Mutating a minibinder against the LRRN1 fibronectin domain

The starting design is a 73-residue minibinder that lays a short strand alongside a strand of its target, with helices covering the neighboring surface. That target is the fibronectin type-III domain of human leucine-rich repeat neuronal protein 1 (LRRN1). Every complex here is a computed model, and every binding outcome is a prediction rather than a measurement.

Target sequence: QVLKIYVKQTESHSILVSWKVNSNVMTSNLKWSSATMKIDNPHITYTARVPVDVHEYNLTHLQPSTDYEVCLTVSNIHQQTQKSCVNVTTKNA

Starting design: SLNDEGYVTVEFEDLQKARTYDDFVELMRKGMSPRNFRRFRAFLEKNPEIAAEWKTSAHSVLSNFFKELERQQ

Computed backbone of the complex, before any changes:
């Protein structure tokens, strides 16, 4: 797997995610990274643009006691993409 | 359709920069249709206890708003 995202820490209003990229396959062509938050409510999309040299991100302003699917999509200059998702539930307030 | 008008996209960087309630409301104005924004303003005025969570839990504010919109349909 080229990209693997995992949960580093969970709070009531935030999720800290981290990821690893297999450098032998992807890293020389990686131009953009983004993290896209998914929730069961189709009306709200949280996004973040993530610099290519960072491998963790804190997703904030979240609802407590809520199931989230956090997906990171990365792409390279050849428009090849990789996506990795993790499911996590925020803590009670 | 109503589904197309019921979306909001929020950039985490923009939420992190919002320092006042007015900053948050302006961010939401830019992310919603004028019709949904009028409804959002009314929702905030009617529910000040929910509105107060804007800085800690913007998702709670938005989730409650869209639940109210769905109830009204």
């Amino acid at each position: 797997q080229v990209l693997k995202i995992y949960v580093k820490q969970t709070e009531s209003h935030s999720i800290l995610v981290s990821w690893k990229v297999n450098s032998n396959v992807m890293t020389s062509n990686l131009k953009w990274s983004s993290a896209t938050m998914k929730i069961d409510n189709p009306h709200i999309t949280y996004t973040a643009r993530v610099p290519v040299d960072v491998h963790e991100y804190n997703l904030t302003h979240l609802q407590p006691s809520t199931d989230y699917e956090v997906c990171l999509t990365v792409s390279n200059i050849h428009q090849q993409t990789q996506k990795s998702c993790v499911n996590v539930t925020t803590k009670n307030a | 359709s109503l589904n197309d008008e019921g979306y909001v996209t929020v950039e985490f960087e923009d939420l992190q920069k919002a320092r006042t309630y007015d900053d948050f409301v302006e961010l939401m104005r830019k992310g919603m249709s004028p019709r949904n924004f009028r409804r959002f303003r009314a929702f905030l005025e009617k529910n000040p206890e929910i509105a107060a969570e804007w800085k800690t839990s913007a998702h709670s504010v938005l989730s409650n708003f869209f639940k109210e919109l769905e109830r009204q349909q």

Binder Val8, Val10 and Phe12 form backbone hydrogen bonds along target His43, Thr45 and Thr47. From the binder's last helix, His59 reaches between target Tyr46, Gln63 and Tyr68, while Phe66 and Glu70 meet target His43. Each candidate is made from and compared with the best design so far, called the reference. All mutations are in the binder.

What does Val8Arg+Val10Ala+Leu62Ala do? Both valines belong to the paired strand, with Val8 against target Ile44 and Val10 against target Tyr46. Binder Leu62 reaches the same Ile44 from the last helix.

Result: Predicted affinity decreases sharply, and the model finds no reliable placement for the binder. Stripping hydrophobic cover from the target strand is a plausible cause, though no single mutation can be blamed.

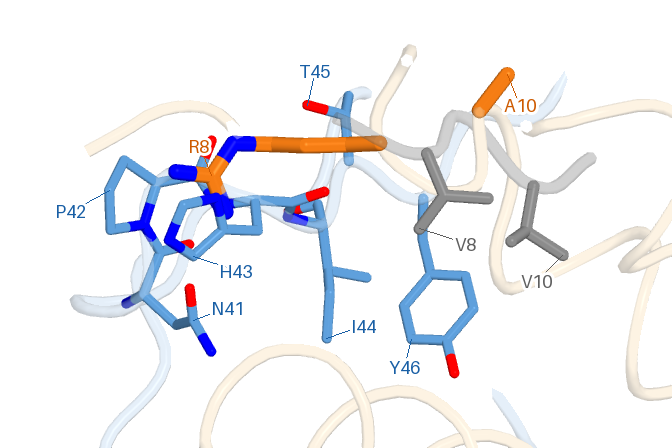
Val10Ala and Val8Arg are overlaid on the earlier pose near target His43, Ile44 and Tyr46, with old side chains gray, new ones orange and target residues blue. In every panel, a dashed line is a polar contact in that particular model; the text goes by what most predictions agree on, which may be fewer bonds.

What about Val8Ile, which adds a carbon to the side chain resting on target Ile44?

Result: Predicted binding is essentially unchanged, and the starting design remains the reference. Ile8 keeps the same backbone bonds and the same neighbor, so the extra carbon appears to find nothing useful.

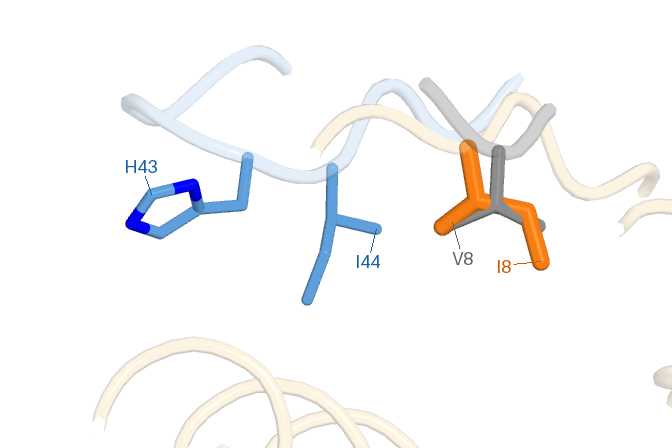
Val8Ile is shown beside target His43 and Ile44.

How does Phe12Tyr fare? At the start of the first helix, Phe12 lies against a largely hydrophobic target patch that includes Met37, Tyr46, Ala48, Leu59 and Leu62.

Result: The candidate is predicted to bind far worse. Tyr12 gains a hydrogen bond to the backbone of target Thr60 but loses target Met37 and Leu62. Accommodating the hydroxyl probably draws the ring away from those nonpolar partners.

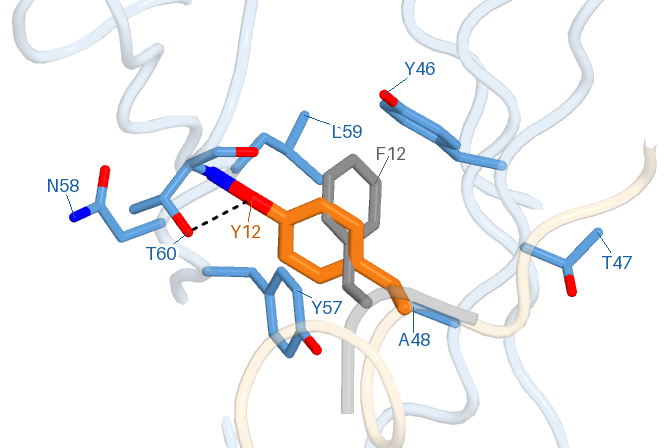
Phe12Tyr is shown among target Tyr46, Ala48, Leu59 and Thr60.

What follows from Thr9Val+Ala58Glu+Ser60Val? Thr9, on the strand, only grazes target Thr45 and Thr47. In the last helix, Ala58 shares a backbone hydrogen bond with target His61, and Ser60 skims target Gln63 and Pro64.

Result: There is a large predicted loss, with no dependable bound arrangement. Bulkier residues on either side of binder His59 might keep the helix from seating, but there are no contacts to check this against.

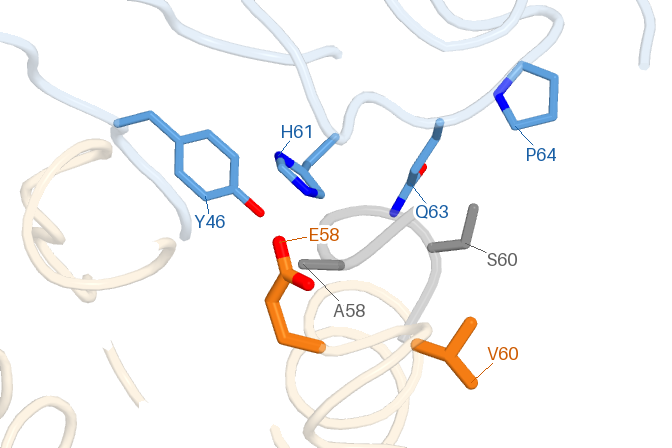
Ala58Glu and Ser60Val appear with target Tyr46, His61, Gln63 and Pro64.

What happens with Phe12Leu, which swaps the ring lying on target Met37, Tyr46, Ala48 and Leu59 for a smaller aliphatic side chain?

Result: Predicted affinity increases, and this candidate becomes the reference. Leu12 keeps the backbone bond to target Thr47 and touches target Tyr46, Ala48, Tyr57 and Leu59. Binder Gln16 gains a hydrogen bond to target Thr60, and binder Ala58 settles against target His61. A compact hydrophobic residue may let its surroundings fit more closely.

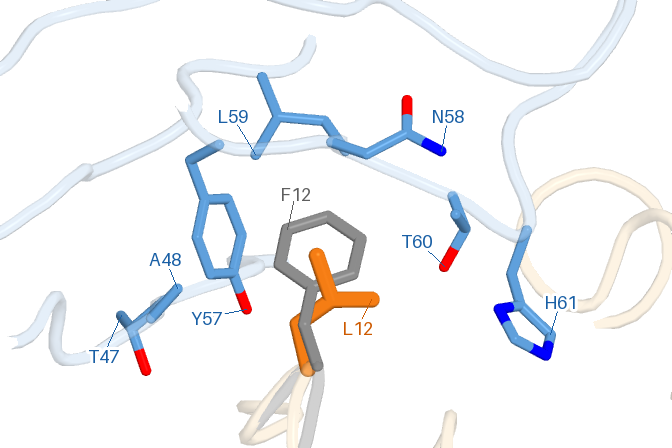
Phe12Leu is shown with target Ala48, Tyr57, Leu59 and Thr60.

What is the effect of His59Phe? Binder His59 sits among target Ile39, Ile44, Tyr46, Leu62 and Gln63, and hydrogen bonds to target Tyr68.

Result: Predicted binding is reduced. Phe59 keeps those neighbors and the backbone bonds, but its ring cannot hydrogen bond to Tyr68. In this setting, that loss seems to go uncompensated.

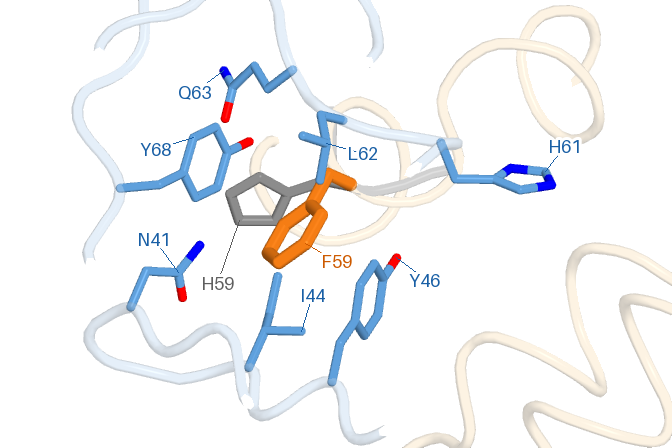
His59Phe is shown among target Ile44, Tyr46, Gln63 and Tyr68.

How does Ser63Asn compare? One helical turn beyond His59, binder Ser63 makes only glancing contact with target Asn41, Ile44 and Gln63.

Result: It outperforms the reference in silico and is carried forward alongside Phe12Leu. Asn63 meets target Ile39 and hydrogen bonds to target Tyr46 and Gln63, suggesting that the longer amide reaches partners serine cannot. Nearby, binder His59 gives up target Ile39 and Ile44 and leans on target His61.

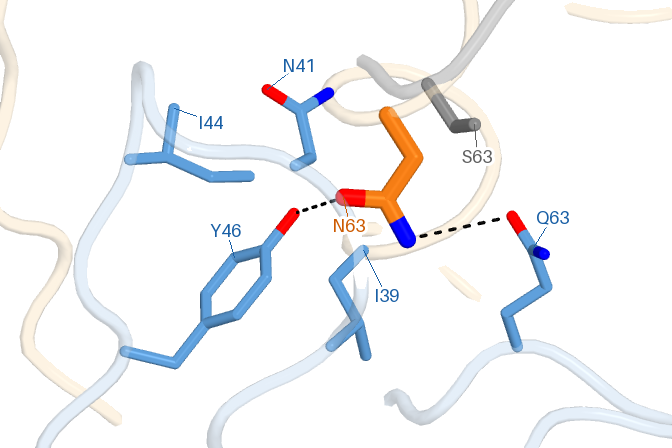
Ser63Asn appears with target Ile39, Asn41, Tyr46 and Gln63.

What does the isomer swap Leu12Ile do? In the current reference, binder Leu12 rests against target Ala48, Leu59 and His61.

Result: Predicted affinity decreases. Ile12 picks up target Met37 but loses His61, and binder Glu11 loses its hydrogen bond to target Thr47. Branching next to the backbone may be awkward where the strand gives way to a helix.

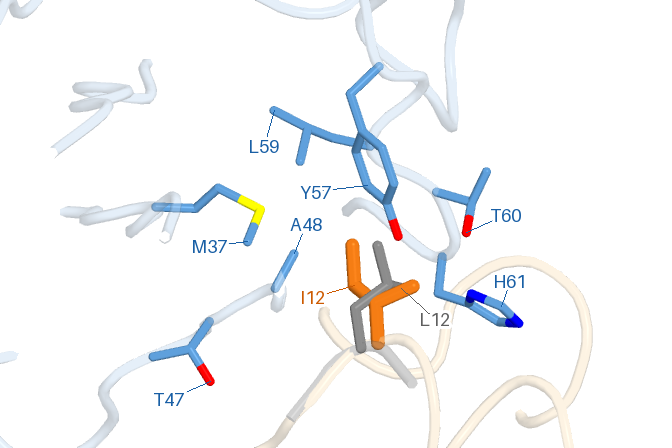
Leu12Ile is shown near target Met37, Ala48, Leu59 and His61.

How does His59Phe behave with Asn63 present? Binder His59 now touches target Tyr46, His61, Leu62 and Gln63, and still hydrogen bonds to Tyr68.

Result: The predicted loss is large. Phe59 reaches target Ile39 and Ile44, but the Tyr68 bond disappears, as does the bond from binder Asn63 to target Tyr46. Although Asn63 finds target Asn41, the ring seems to upset a local polar network.

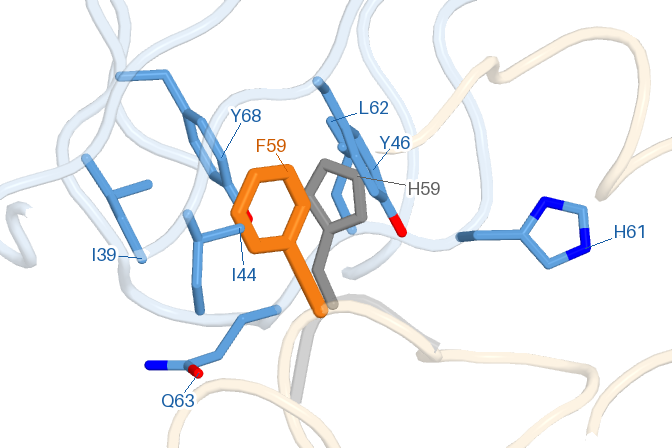
His59Phe appears with target Ile39, Ile44, Tyr46 and Tyr68.

What comes of Leu12Ile+Glu13Asp+His59Phe? Leu12 lies on the patch around target Leu59, Glu13 forms a salt bridge with target Arg49, and His59 bonds to target Tyr68.

Result: The combination is predicted to bind worse. Asp13 keeps the salt bridge and also bonds to the Arg49 backbone, while binder Asn63 loses its bond to target Tyr46. The other two mutations each underperform alone on this reference, so they probably contribute.

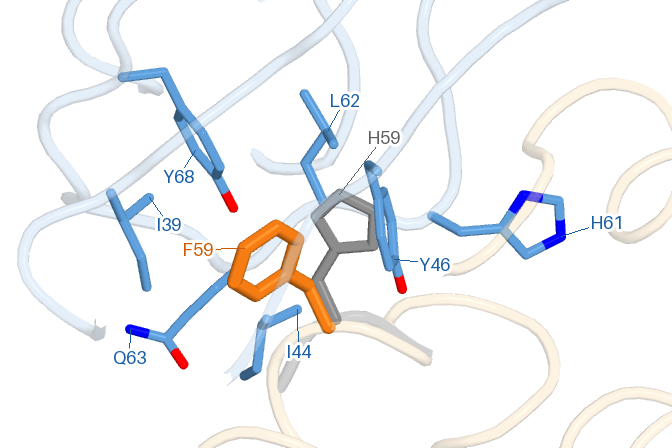
His59Phe from this combination is shown with target Tyr46, His61, Gln63 and Tyr68.

And Glu11Gln+Leu15Asn+His59Trp? Glu11, on the strand, hydrogen bonds to target Thr47, Leu15 in the first helix covers target His61, and His59 sits by target Tyr46 and Tyr68.

Result: Predicted binding is greatly reduced, and no convincing complex emerges. Tryptophan may be too large and asparagine too polar for their sites, but the effects cannot be separated.

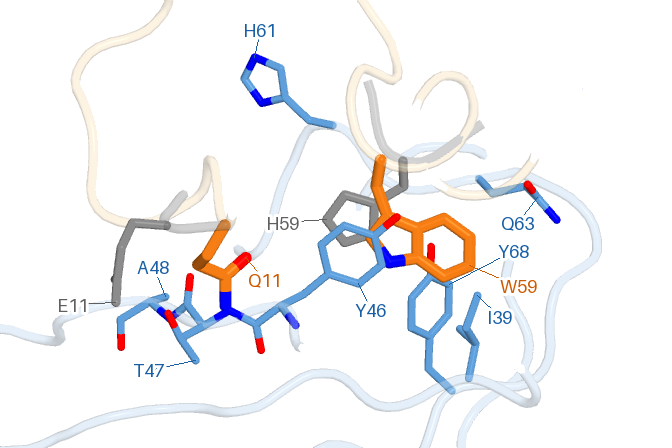
His59Trp and Glu11Gln are overlaid on the earlier pose near target Tyr46, Thr47 and Tyr68.

What does reversing a charge with Glu70Lys do? Near the end of the last helix, Glu70 lies against target His43.

Result: The candidate underperforms in silico. Lys70 makes no lasting contact with the target, and binder Leu12 shifts from target Ala48 and His61 toward Tyr46. A carboxylate is probably a more suitable partner for His43 than a positive side chain.

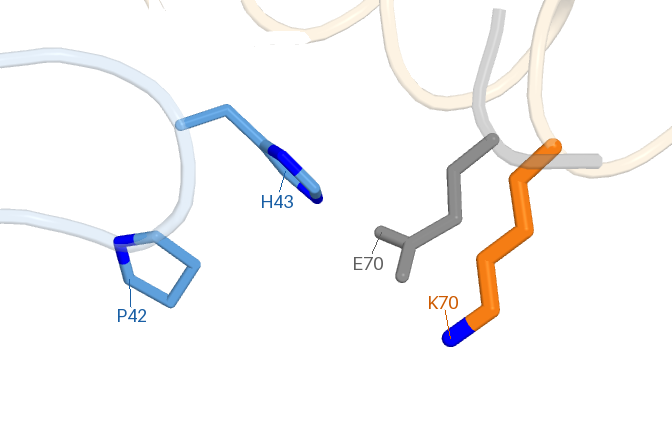
Glu70Lys is shown with target Pro42 and His43.

How does Asn63Ala+Lys67Leu+Glu70Asp fare along that same helix? Asn63 bonds to target Tyr46 and Gln63, Lys67 brushes target Asn41, and Glu70 meets target His43.

Result: Predicted affinity decreases. Asp70 hydrogen bonds to His43, but Leu67 finds no steady partner and Ala63 hardly reaches the target. Losing the amide is a likely contributor, consistent with the earlier comparison to serine, though it is not isolated here.

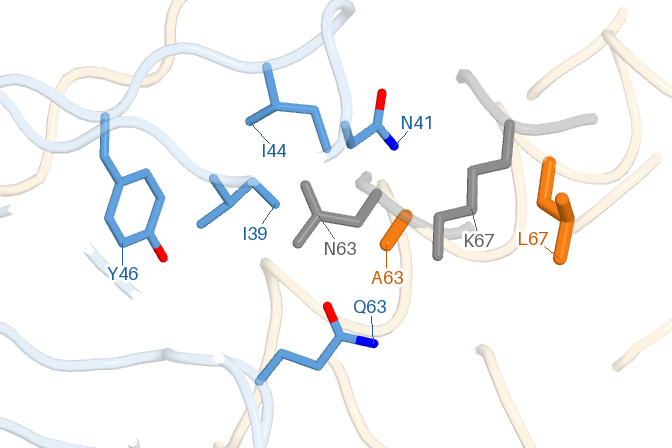
Asn63Ala and Lys67Leu appear with target Asn41, Tyr46 and Gln63.

What happens when His59Ser removes the ring that touches target Tyr46 and His61 and bonds to Tyr68?

Result: Predicted binding is reduced. Ser59 makes its own hydrogen bonds to target Tyr46 and the His61 backbone, but binder Lys55 and Ala58 lose their backbone bonds to His61. Serine may be too small to support the surrounding fit.

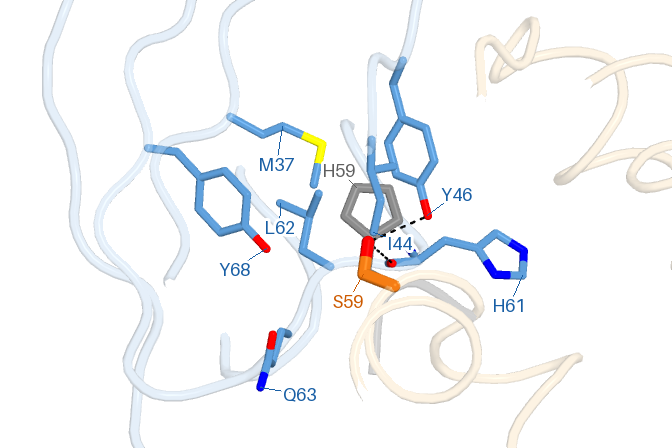
His59Ser is shown among target Tyr46, His61, Leu62 and Tyr68.

What about Leu12Val+Ala58Asp+Ser60His? Leu12 contacts target Ala48, Leu59 and His61, Ala58 both touches and bonds to target His61, and Ser60 rests on target Gln63.

Result: This candidate is predicted to bind much worse, and the binder changes position. Val12 touches target Tyr46 instead, Asp58 hydrogen bonds to that tyrosine, and His60 has no stable contact. Binder Leu15, Lys55 and Asp58 all let go of target His61, which may explain the loss without identifying the mutation responsible.

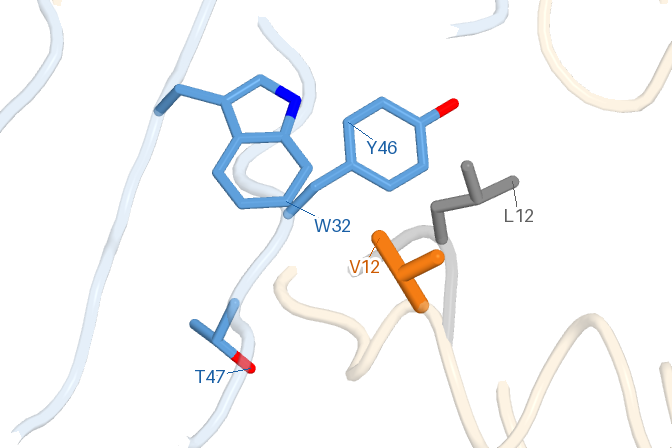
Leu12Val is shown near target Trp32, Tyr46 and Thr47, with the old binder overlaid on the new pose.

What does Tyr7Ser+Asp14Glu+His59Phe do? Tyr7, in the loop before the strand, leans on target His43. Asp14, in the first helix, has no regular target partner, and His59 bonds to target Tyr68.

Result: Predicted binding is improved, and all three mutations enter the reference. Phe59 nestles among target Asn41, Ile44, Tyr46, Leu62, Gln63 and Tyr68. Binder Leu12 moves onto target Tyr46 and Tyr57, and binder Gln16 hydrogen bonds to that Tyr57. Since His59Phe alone gives a large predicted loss on the same background, one or both companions must matter. The contacts do not show how: Ser7 only grazes His43, and Glu14 stays free of steady contact.

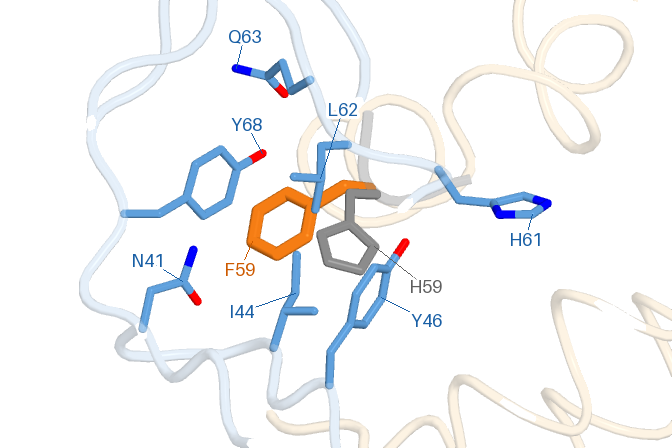
His59Phe from this combination appears with target Asn41, Ile44, Tyr46 and Tyr68.

What is the effect of Leu15Ala, which shortens the first-helix side chain lying on target His61?

Result: Predicted affinity decreases steeply, and the binder can no longer be placed with confidence. This single mutation suggests that leucine's bulk is needed to cover His61, to brace the binder's own helices, or both.

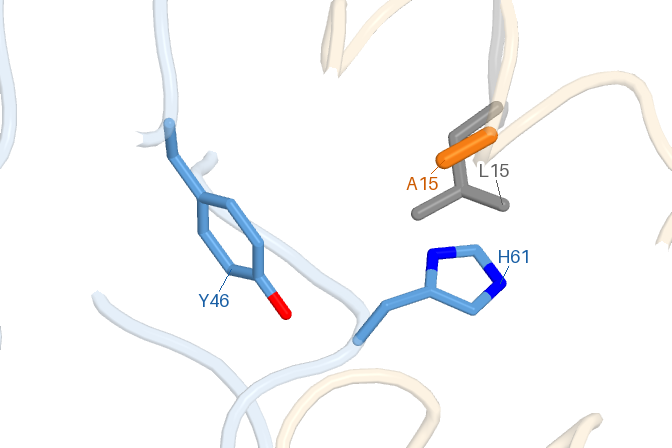
Leu15Ala is shown with target Tyr46 and His61.

How does Thr56Lys+Ser57Leu+Glu70Arg compare? Thr56, ending the fourth helix, lightly contacts target His13, His61 and Leu62. Ser57, in the following loop, bonds to the backbone of target Leu62, and Glu70 bonds to target His43.

Result: A large predicted loss follows, with no trustworthy pose. Leucine lacks serine's hydroxyl, and arginine again puts a positive charge at binder position 70. Either could contribute, as could the new lysine.

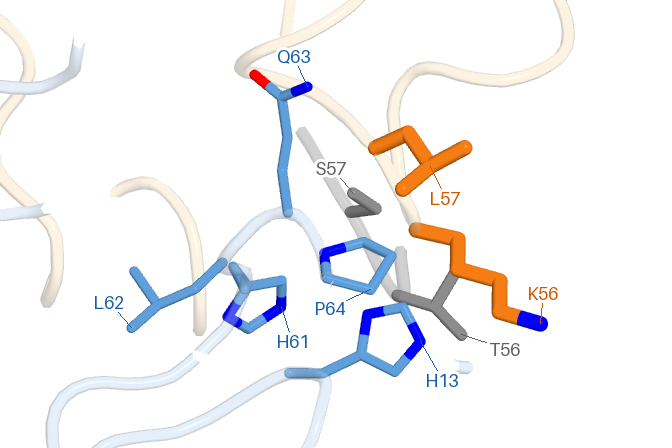
Ser57Leu and Thr56Lys appear near target His13, His61 and Leu62.

What does Glu13Phe do? Early in the first helix, Glu13 touches target Ala48 and hydrogen bonds to the backbone of target Arg49.

Result: It underperforms by a wide margin in silico. Phe13 makes no persistent target contact, and binder Leu12 loses target Tyr57. The ring apparently cannot replace a polar attachment at this end of the interface.

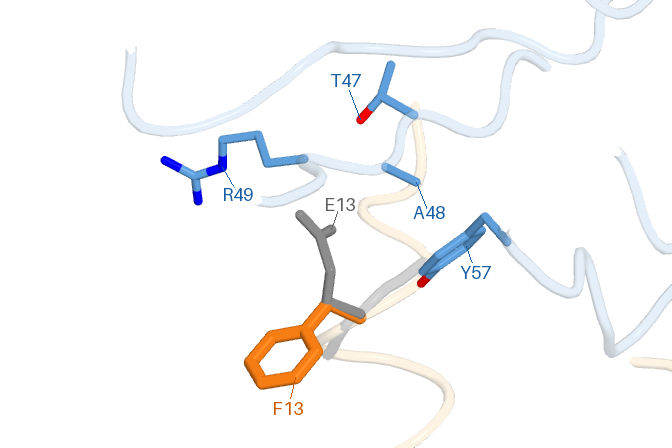
Glu13Phe is shown with target Ala48, Arg49 and Tyr57.

The best design overall carries Tyr7Ser+Phe12Leu+Asp14Glu+His59Phe+Ser63Asn. It is predicted to bind far better than the starting design, and its interface is modeled with confidence.

Final design: SLNDEGSVTVELEELQKARTYDDFVELMRKGMSPRNFRRFRAFLEKNPEIAAEWKTSAFSVLNNFFKELERQQ

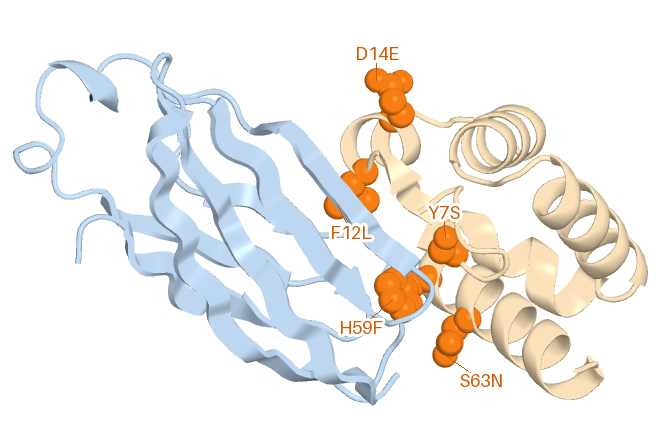
The whole final complex shows the target in pale blue and the binder in pale orange, with side chains that differ from the start as orange spheres.

For this target, the predictions favor a binder whose positions 8, 10 and 12 pair with the backbone from target His43 to Thr47. Hydrophobic side chains at binder positions 8, 10, 62 and 66 cover target Ile44 and Tyr46, with valine and isoleucine about equal at 8. In the binder's first helix, the predictions prefer leucine at 12 over an aromatic or beta-branched residue, leucine at 15, and an acidic residue at 13 facing target Arg49. Binder Gln16 adds hydrogen bonds around target Tyr57 and Thr60.

Around the binder's last helix, the favored designs keep small residues at 57, 58 and 60, asparagine at 63 within reach of target Gln63, and glutamate at 70 beside target His43. Binder position 59 suits a medium-sized ring, with phenylalanine coming out ahead of histidine only in the company of Tyr7Ser+Asp14Glu. The predictions argue against trimming binder positions 15 or 59, placing tyrosine at 12 or phenylalanine at 13, and putting a positive charge at 70.